# Substitutions in a minibinder against a Bet v I/major latex protein domain

A helical glutamate stood out at the target site, where an arginine, a histidine and a further arginine of the starting binder converged on it. The target was a Bet v I/Major latex protein domain-containing protein from Lamiales, and the binder was an 84-residue minibinder.

Target sequence: MGITKLSQEIKVQISPKRFFKAMVTESETNLPKVIPKAIKSVEILHGDGGSGTIRKTTFADGSAATYKIHALETENYECKFSMIEGSTLGDKLESIHFDQKIVDTKDGGCIVKLETEYHTKGDIQLSDDEIKVAKEQNIGYYSLAEETLLANPSICA

Starting binder sequence: SLREVTLETLRELLKDDPDMLEFLEPQVERFARRHPEEAEEDPEEDASDDDIRDLIKRMLAFGFFGERLDKIVEKILKQYKAQQ

The predicted pose of the binder on its target:
């Protein structure tokens, strides 16, 4: 079993409080509003939205992923969670683990400090090109949310 | 170019799914803003199919997870190679 670690900082022109609300708080309500073209629905399968919660995200193409929330620290704008099931895992991955921290840049925006762990099956290793794809996918996710929030000042205000 | 083929193929594949096209088409432009040199240069003539697939996936960043994205990527690859 292999673990590939990825560290990214993604600049976002949205306040940390608003962006954390959009991406993390009450995700079953907020994520479909913030990324409506990519996220069709979010369903809580177990828990109350905090630590121990199991949730299912259904994407626009009809595919789905199951996530587990390990920690939610609202005062620090930090959330730790894992994708434990879903077609995104493909035949190489057992799970993907995320440590997402939103940090105030003091200029009206924030930085998403994202630590990602890709847990592979057996002796499989992700290639350098697969890591580049993963980085781009993460940037795209936050960029889509930023675009919606900039165009719609009332969402998660 | 691969970017032009990507846009053309998306428009053809998704002409009956305008929401999906509206989602994916701007991703190619966002990629070009982040990587202007890569967006303007085609892969080398001896690039492997996997290298071209990975570039296409990067252009479509945060598209679909799983099988549908893979099918779109394969159609773009096939179209690009047919034009080379």
């Amino acid at each position: 079993m292999g673990i590939t670690k990825l560290s990214q900082e993604i600049k976002v022109q949205i306040s940390p409080k608003r962006f954390f609300k959009a991406m993390v708080t009450e995700s079953e309500t907020n994520l479909p509003k913030v990324i409506p073209k990519a996220i069709k629905s979010v369903e809580i399968l177990h828990g109350d939205g905090g630590s121990g919660t199991i949730r299912k995200t259904t994407f626009a193409d009809g595919s789905a992923a199951t996530y587990k929330i390990h920690a939610l620290e609202t005062e620090n704008y930090e959330c730790k969670f894992s994708m434990i099931e879903g077609s995104t895992l493909g035949d190489k991955l057992e799970s993907i683990h995320f440590d997402q921290k939103i940090v105030d840049t003091k200029d009206g925006g924030c930085i998403v400090k994202l630590e990602t762990e890709y847990h592979t099956k057996g002796d499989i290793q992700l290639s350098d090109d697969e890591i580049k794809v993963a980085k781009e996918q993460n940037i795209g996710y936050y960029s889509l949310a930023e675009e919606t929030l900039l165009a719609n000042p009332s969402i998660c205000a | 170019s691969l970017r032009e083929v990507t846009l053309e193929t998306l428009r053809e594949l998704l002409k009956d799914d305008p929401d999906m096209l509206e989602f994916l088409e701007p991703q190619v432009e966002r990629f070009a803003r982040r990587h202007p040199e890569e967006a303007e240069e085609d892969p080398e003539e001896d690039a492997s199919d996997d290298d071209i697939r990975d570039l296409i996936k990067r252009m479509l960043a945060f598209g679909f997870f799983g099988e549908r994205l893979d099918k779109i990527v394969e159609k773009i690859l096939k179209q690009y190679k047919a034009q080379q």

Nothing was measured in the laboratory; every structure and outcome was computed. Each variant was compared with its parent, the best design up to that point. Target residues, such as the glutamate E136, are labelled as the target's, and all others belong to the binder.

## The acidic helix and its neighbouring surfaces

Variant 1 carried D51K+G66K. D51 had sat near the like charge of target D129, and G66 had grazed target S87. With both applied, predicted binding was enhanced. K51 formed a salt bridge with target D129, K66 packed against target S87 and G90, and F64 gained contact with target F59 and Y141. Turning repulsion into attraction plausibly helped, although neither substitution was tested alone. This variant became the parent.

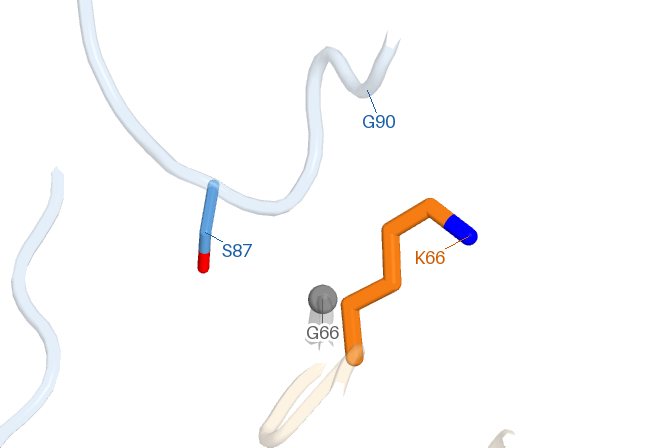
G66K beside target S87 and G90, with the old side chain in gray, the new one in orange and target residues in blue. Dashes in these pictures mark polar contacts in a single prediction; the discussion ignores those that don't recur across predictions.

Variant 2 carried R30Y+R34L+H35R. R30 had paired with target E147, R34 had paired with target E136 while resting on target I139, and H35 had hydrogen-bonded to target E136. All told, the variant was predicted to bind far more weakly. It could not be placed reliably on the target, possibly because the arginine salt bridges were gone.

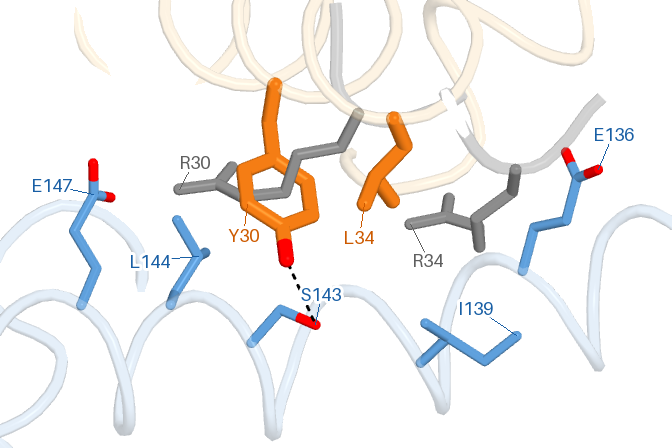
R30Y and R34L with target E136, I139, S143, L144 and E147.

Variant 3, F31G, removed a ring that had lain against target E136. Binding was expected to fall sharply relative to the parent. No dependable binding arrangement emerged. Glycine offers no side chain for packing and tends to destabilize helices, so either effect could have contributed.

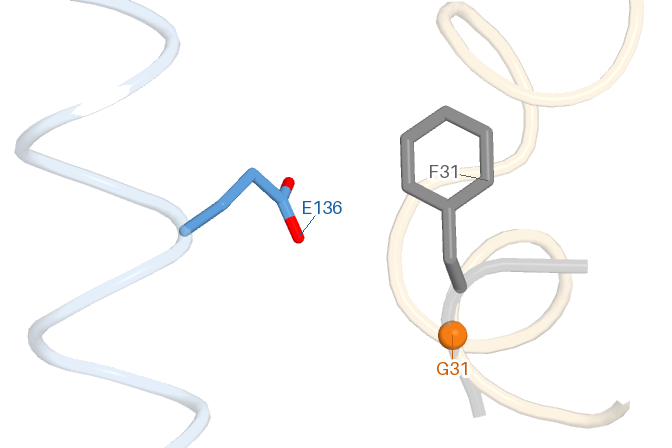
F31G laid onto the parent's pose, with target E136.

Variant 4, R30E, reversed the charge of the residue paired with target E147. With it applied, modelled binding was greatly reduced. The binder's placement became uncertain. A glutamate would presumably repel target E147, suggesting that positive charge mattered at this point on the binder's second helix.

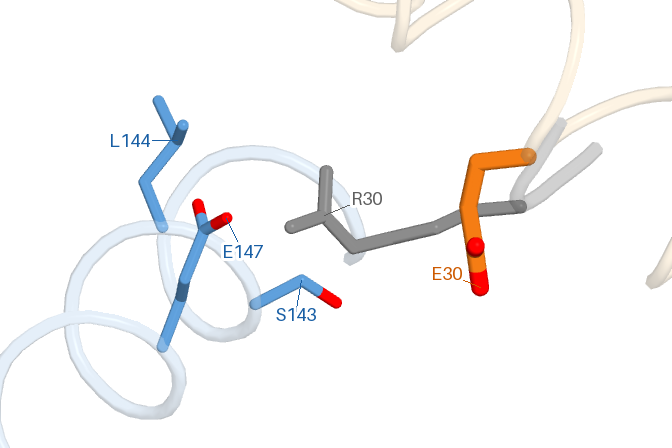
R30E with target S143, L144 and E147.

Variant 5 carried K51Q+D54E+F64M. K51 had paired with target D129, D54 had touched target D129 and V133, and F64 had packed against target F59 and Y141. Overall, the variant was predicted to bind more weakly. Q51 only brushed target D129, while E54 and M64 kept the earlier packing partners and M64 added target A38. The lost salt bridge was a plausible cause, though it was not isolated.

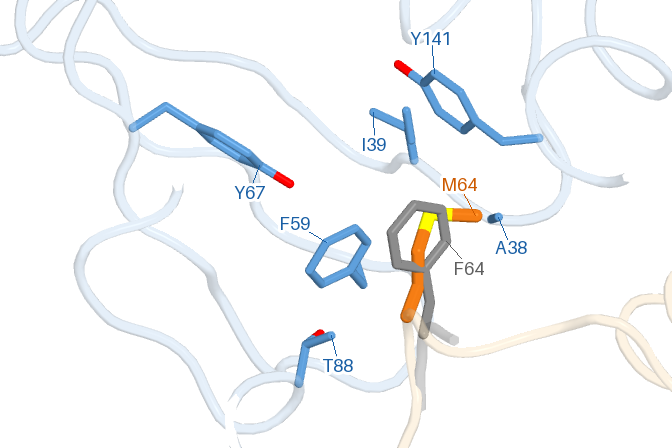
F64M with target A38, I39, F59, Y67, T88 and Y141.

Variant 6 carried F31N+F62L. F31 had rested on target E136, while F62 had touched target A38 and made a backbone hydrogen bond to target Q137. Binding was expected to drop far below that of the parent. The complex was too uncertain to interpret. The result agreed with F31G, but the share owed to F62L remained unknown.

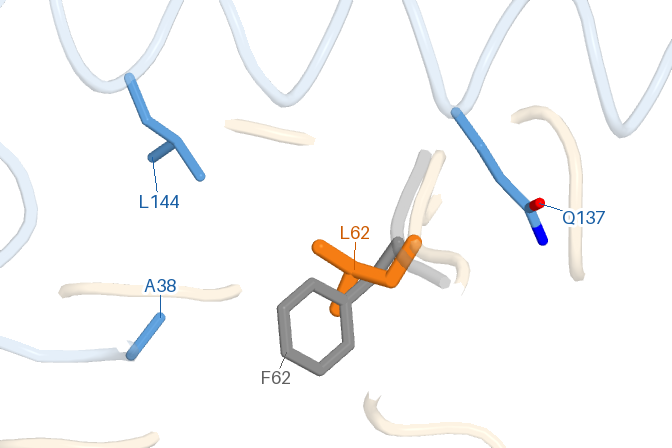
F62L laid onto the parent's pose, with target A38, Q137 and L144.

Variant 7 carried Q27H+F31K+R58W. Q27 had contacted target L144, F31 target E136, and R58 target K132, V133 and E136. With these applied, predicted binding was much reduced. No reliable pose was obtained. Altering both F31 and R58 may have disrupted packing around target E136.

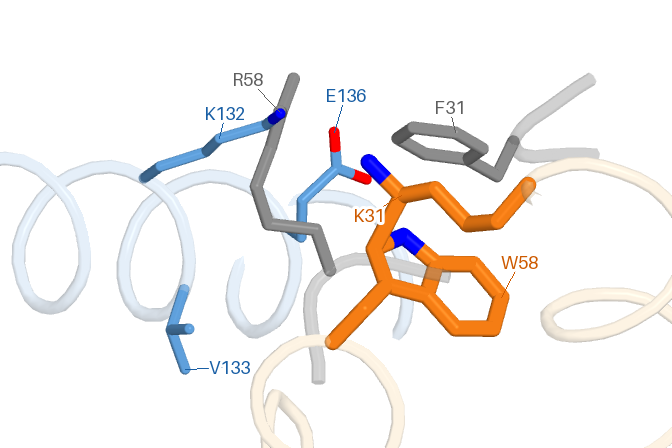
R58W and F31K with target K132, V133 and E136.

Variant 8, D54N, changed a residue that had packed against target D129 and V133, with its charge near that of the target aspartate. All told, the variant was predicted to bind more strongly. N54 kept the same packing partners. Because asparagine resembles aspartate in size but is neutral, relief of repulsion was the likely reason. D54N was carried forward into the parent.

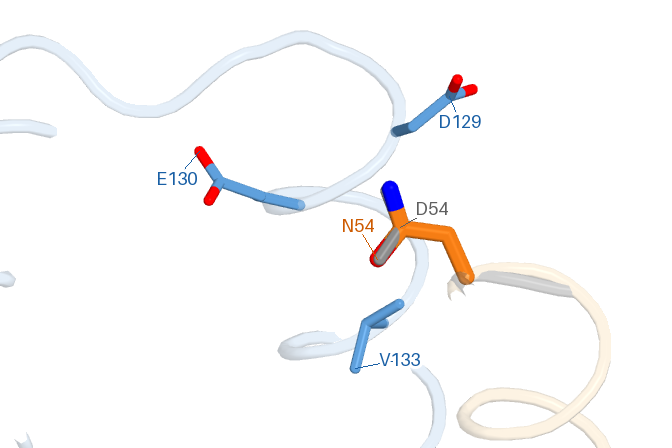
D54N with target D129, E130 and V133.

## The binder loop facing target F59 and D61

Variant 9, F65D, replaced a ring that had lain across target A38, F59, A60 and D61. Binding was expected to decrease relative to the parent. D65 made only glancing contact with target D61, S63 and S87, and F64 lost its packing against target Y141. The substitution probably gave up packing while placing an unfavorable negative charge near target D61.

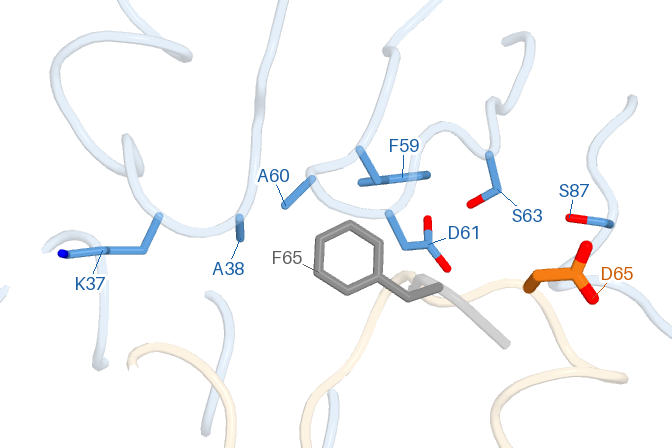
F65D with target A38, F59, A60, D61, S63 and S87.

Variant 10 carried P26E+F64L+F65S. P26 had made no consistent target contact, F64 had touched target F59 and Y141, and F65 had covered target A38, F59, A60 and D61. With these applied, predicted binding was greatly enhanced. S65 hydrogen-bonded to target D61, including through the backbone, whereas L64 merely brushed that residue and E26 had no steady partner. Elsewhere, R58 gained a salt bridge with target E136, and F62 packed against target Q137 and G140, although some other contacts lapsed. Smaller loop residues may have let the binder settle differently, with neutral serine suiting the target aspartate, but no single substitution could be credited. This variant became the parent.

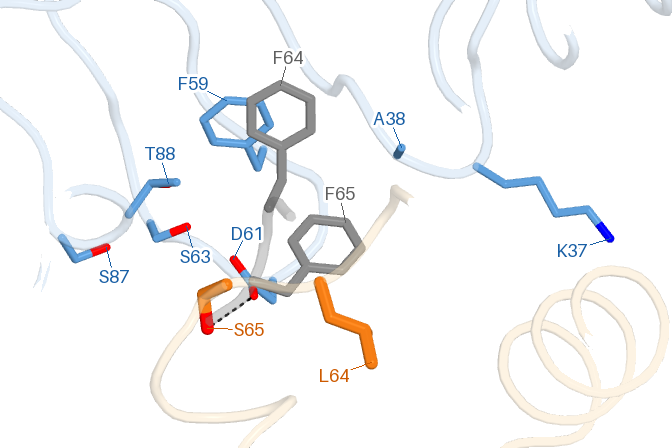
F65S and F64L with target A38, F59, D61, S63 and T88.

## Around target E136 and L144

Variant 11, R34Y, replaced the arginine that had paired with target E136 and rested on target I139. The variant was predicted to bind far more weakly. Y34 still packed against target I139, but the salt bridge was lost, suggesting that packing alone could not stand in for the charge.

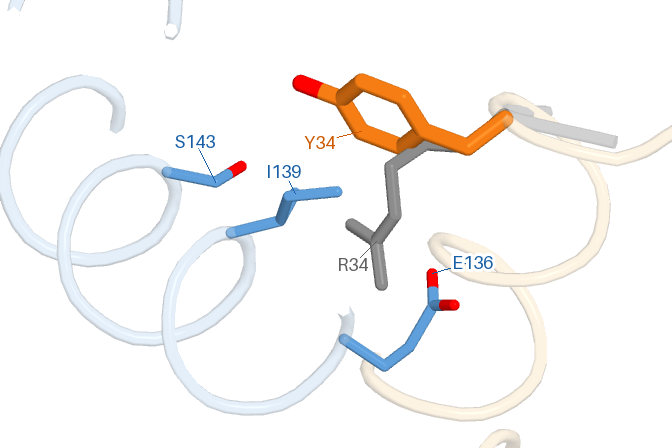
R34Y with target E136, I139 and S143.

Variant 12, A61L, enlarged a loop residue that had only skimmed target E136 and Q137. Binding was expected to fall steeply relative to the parent. L61 packed against target E136, while F62 lost contact with target G140. The added bulk may have kept the loop from lying close to the target helix.

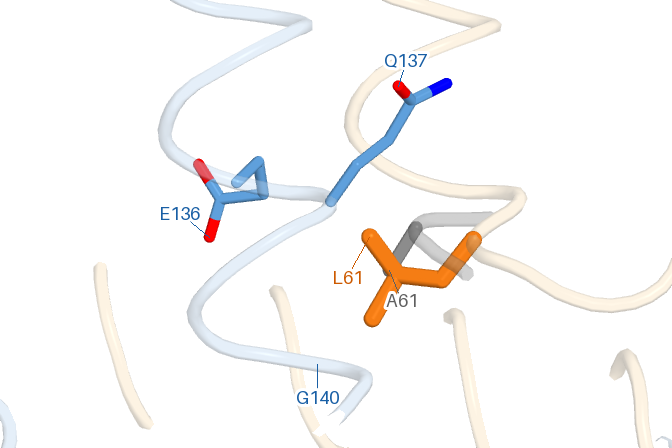
A61L with target E136, Q137 and G140.

Variant 13, F23Q, replaced a ring that had contacted target K37 and L144. With it applied, modelled binding was reduced. Q23 retained these partners, but R58 lost its salt bridge with target E136. A polar amide was probably a poorer match for the leucine and the nonpolar part of the lysine.

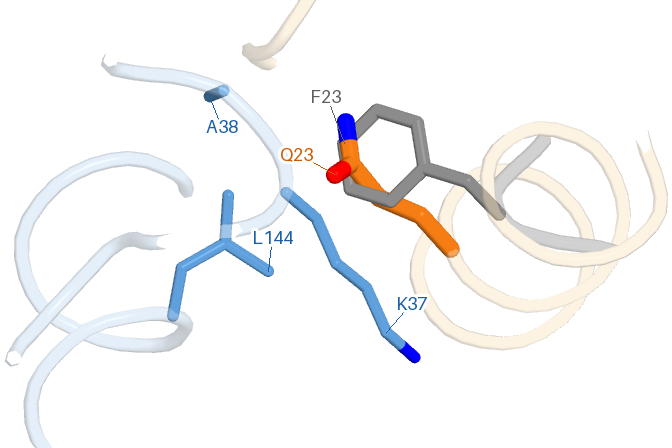
F23Q with target K37, A38 and L144.

## Across the helical face and the loop

Variant 14 carried F23L+N54H+K57L. F23 had touched target K37 and L144, N54 target D129 and V133, and K57 target V133. All told, the variant was predicted to bind much more weakly. These contacts persisted, with L23 adding target A38 and H54 adding target E130. However, the R58 salt bridge disappeared, and F62 exchanged target Q137 and G140 for target F59. Disturbance at the centre of the site may have outweighed the added contacts.

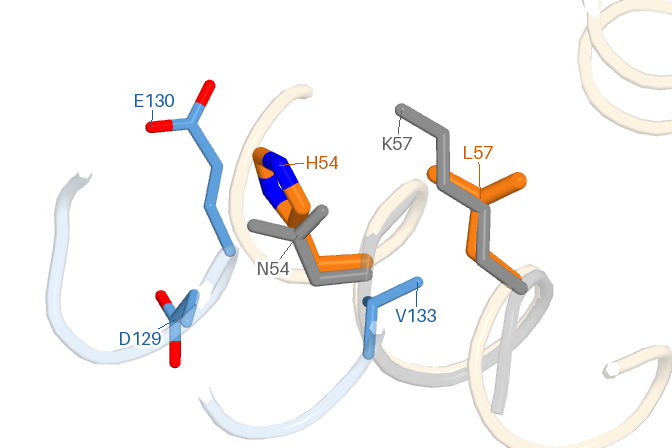
N54H and K57L with target D129, E130 and V133.

Variant 15 carried R30Y+D70Q. R30 had packed against target L144 and paired with target E147, while D70 had lacked a steady target partner. Binding was expected to decrease greatly relative to the parent. Y30 instead packed against and hydrogen-bonded to target S143, and target E136 lost both its F31 packing and its R58 salt bridge. As with R30E, loss of the arginine was the likely cause, although a contribution from D70Q could not be excluded.

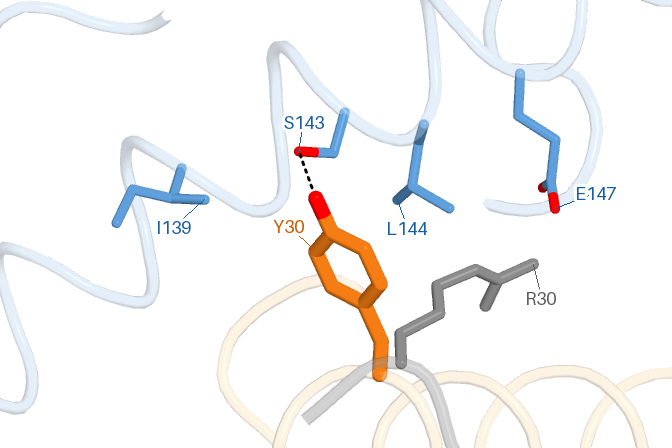
R30Y with target I139, S143, L144 and E147.

Variant 16 carried F31Y+H35K+G63M. F31 and H35 had packed against target E136, H35 also hydrogen-bonding to it, and G63 had grazed target A38. With these applied, predicted binding was sharply reduced. Y31 kept its packing, K35 paired with target E136, and M63 reached target F59 and Y141. Meanwhile, R58 lost its salt bridge and lay near the like charge of target K132, and S65 lost a hydrogen bond to target D61. The new contacts perhaps displaced more useful ones.

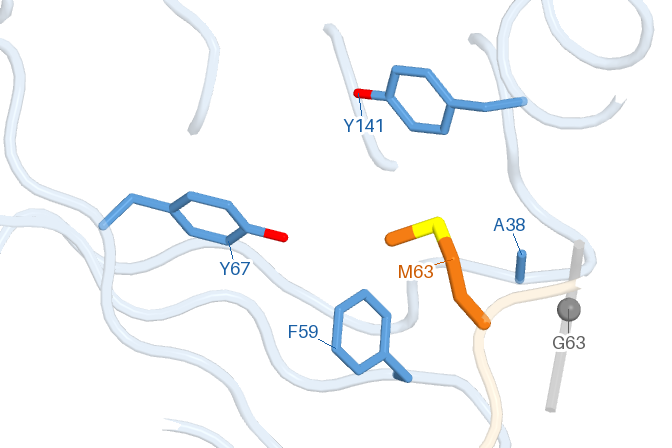
G63M with target A38, F59, Y67 and Y141.

Variant 17 carried K57R+L64H. K57 had rested on target V133, and L64 had lightly touched target D61. Overall, the variant was predicted to bind more weakly. The new residues kept those contacts, while F62 lost its packing against target Q137 and G140 and E26 paired with target K37. Contacts at the substituted positions did not explain the decline.

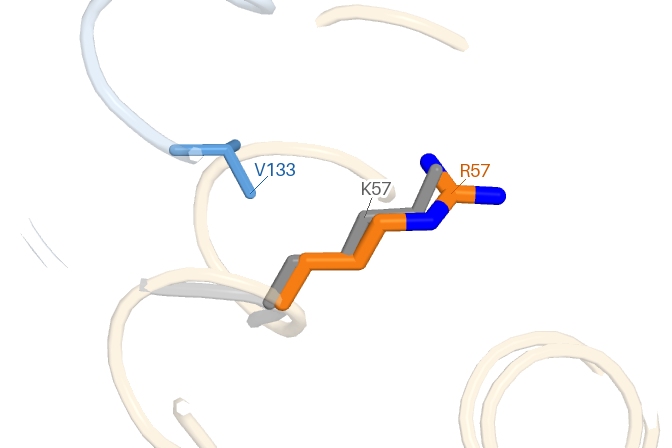
K57R with target V133.

## The interface as a whole

The best design was variant 10, which carried D51K+G66K, D54N and P26E+F64L+F65S. It was predicted to bind far more strongly than the starting binder, and its interface was modelled with confidence.

Final binder sequence: SLREVTLETLRELLKDDPDMLEFLEEQVERFARRHPEEAEEDPEEDASDDKIRNLIKRMLAFGLSKERLDKIVEKILKQYKAQQ

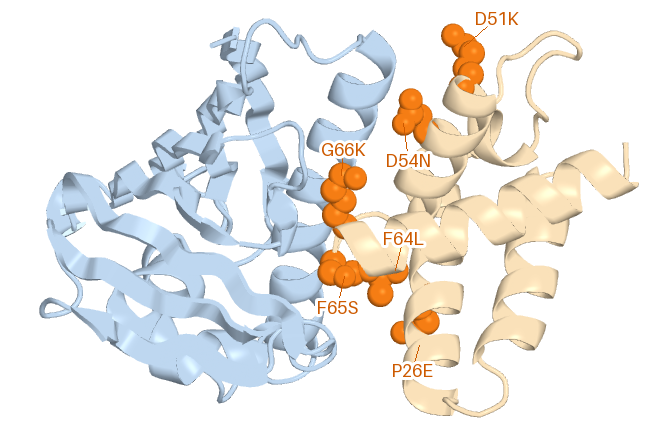
The final complex, with the target in pale blue, the binder in pale orange and the side chains that differ from the start as orange spheres.

The predictions favored positive charge along the target's acidic helix: R30 against target E147, R34 and R58 against target E136, and probably K51 against target D129, with neutral N54 beside it. They also favored keeping F31 and H35 around target E136, F23 on target K37 and L144, and F62 close to target Q137 and G140, although H35 and F62 were never varied alone. In the loop, the preferred combination was a small A61 with L64 and an S65 that hydrogen-bonded to target D61.

The predictions disfavored acidic side chains facing the target's acids, as at binder positions 30, 54 and 65, along with tyrosine in place of R30 or R34, loss of the rings at 23 or 31, and added bulk at 61. New contacts did not improve predicted binding when they came with the loss of the R58 salt bridge or of F62's packing against the target helix.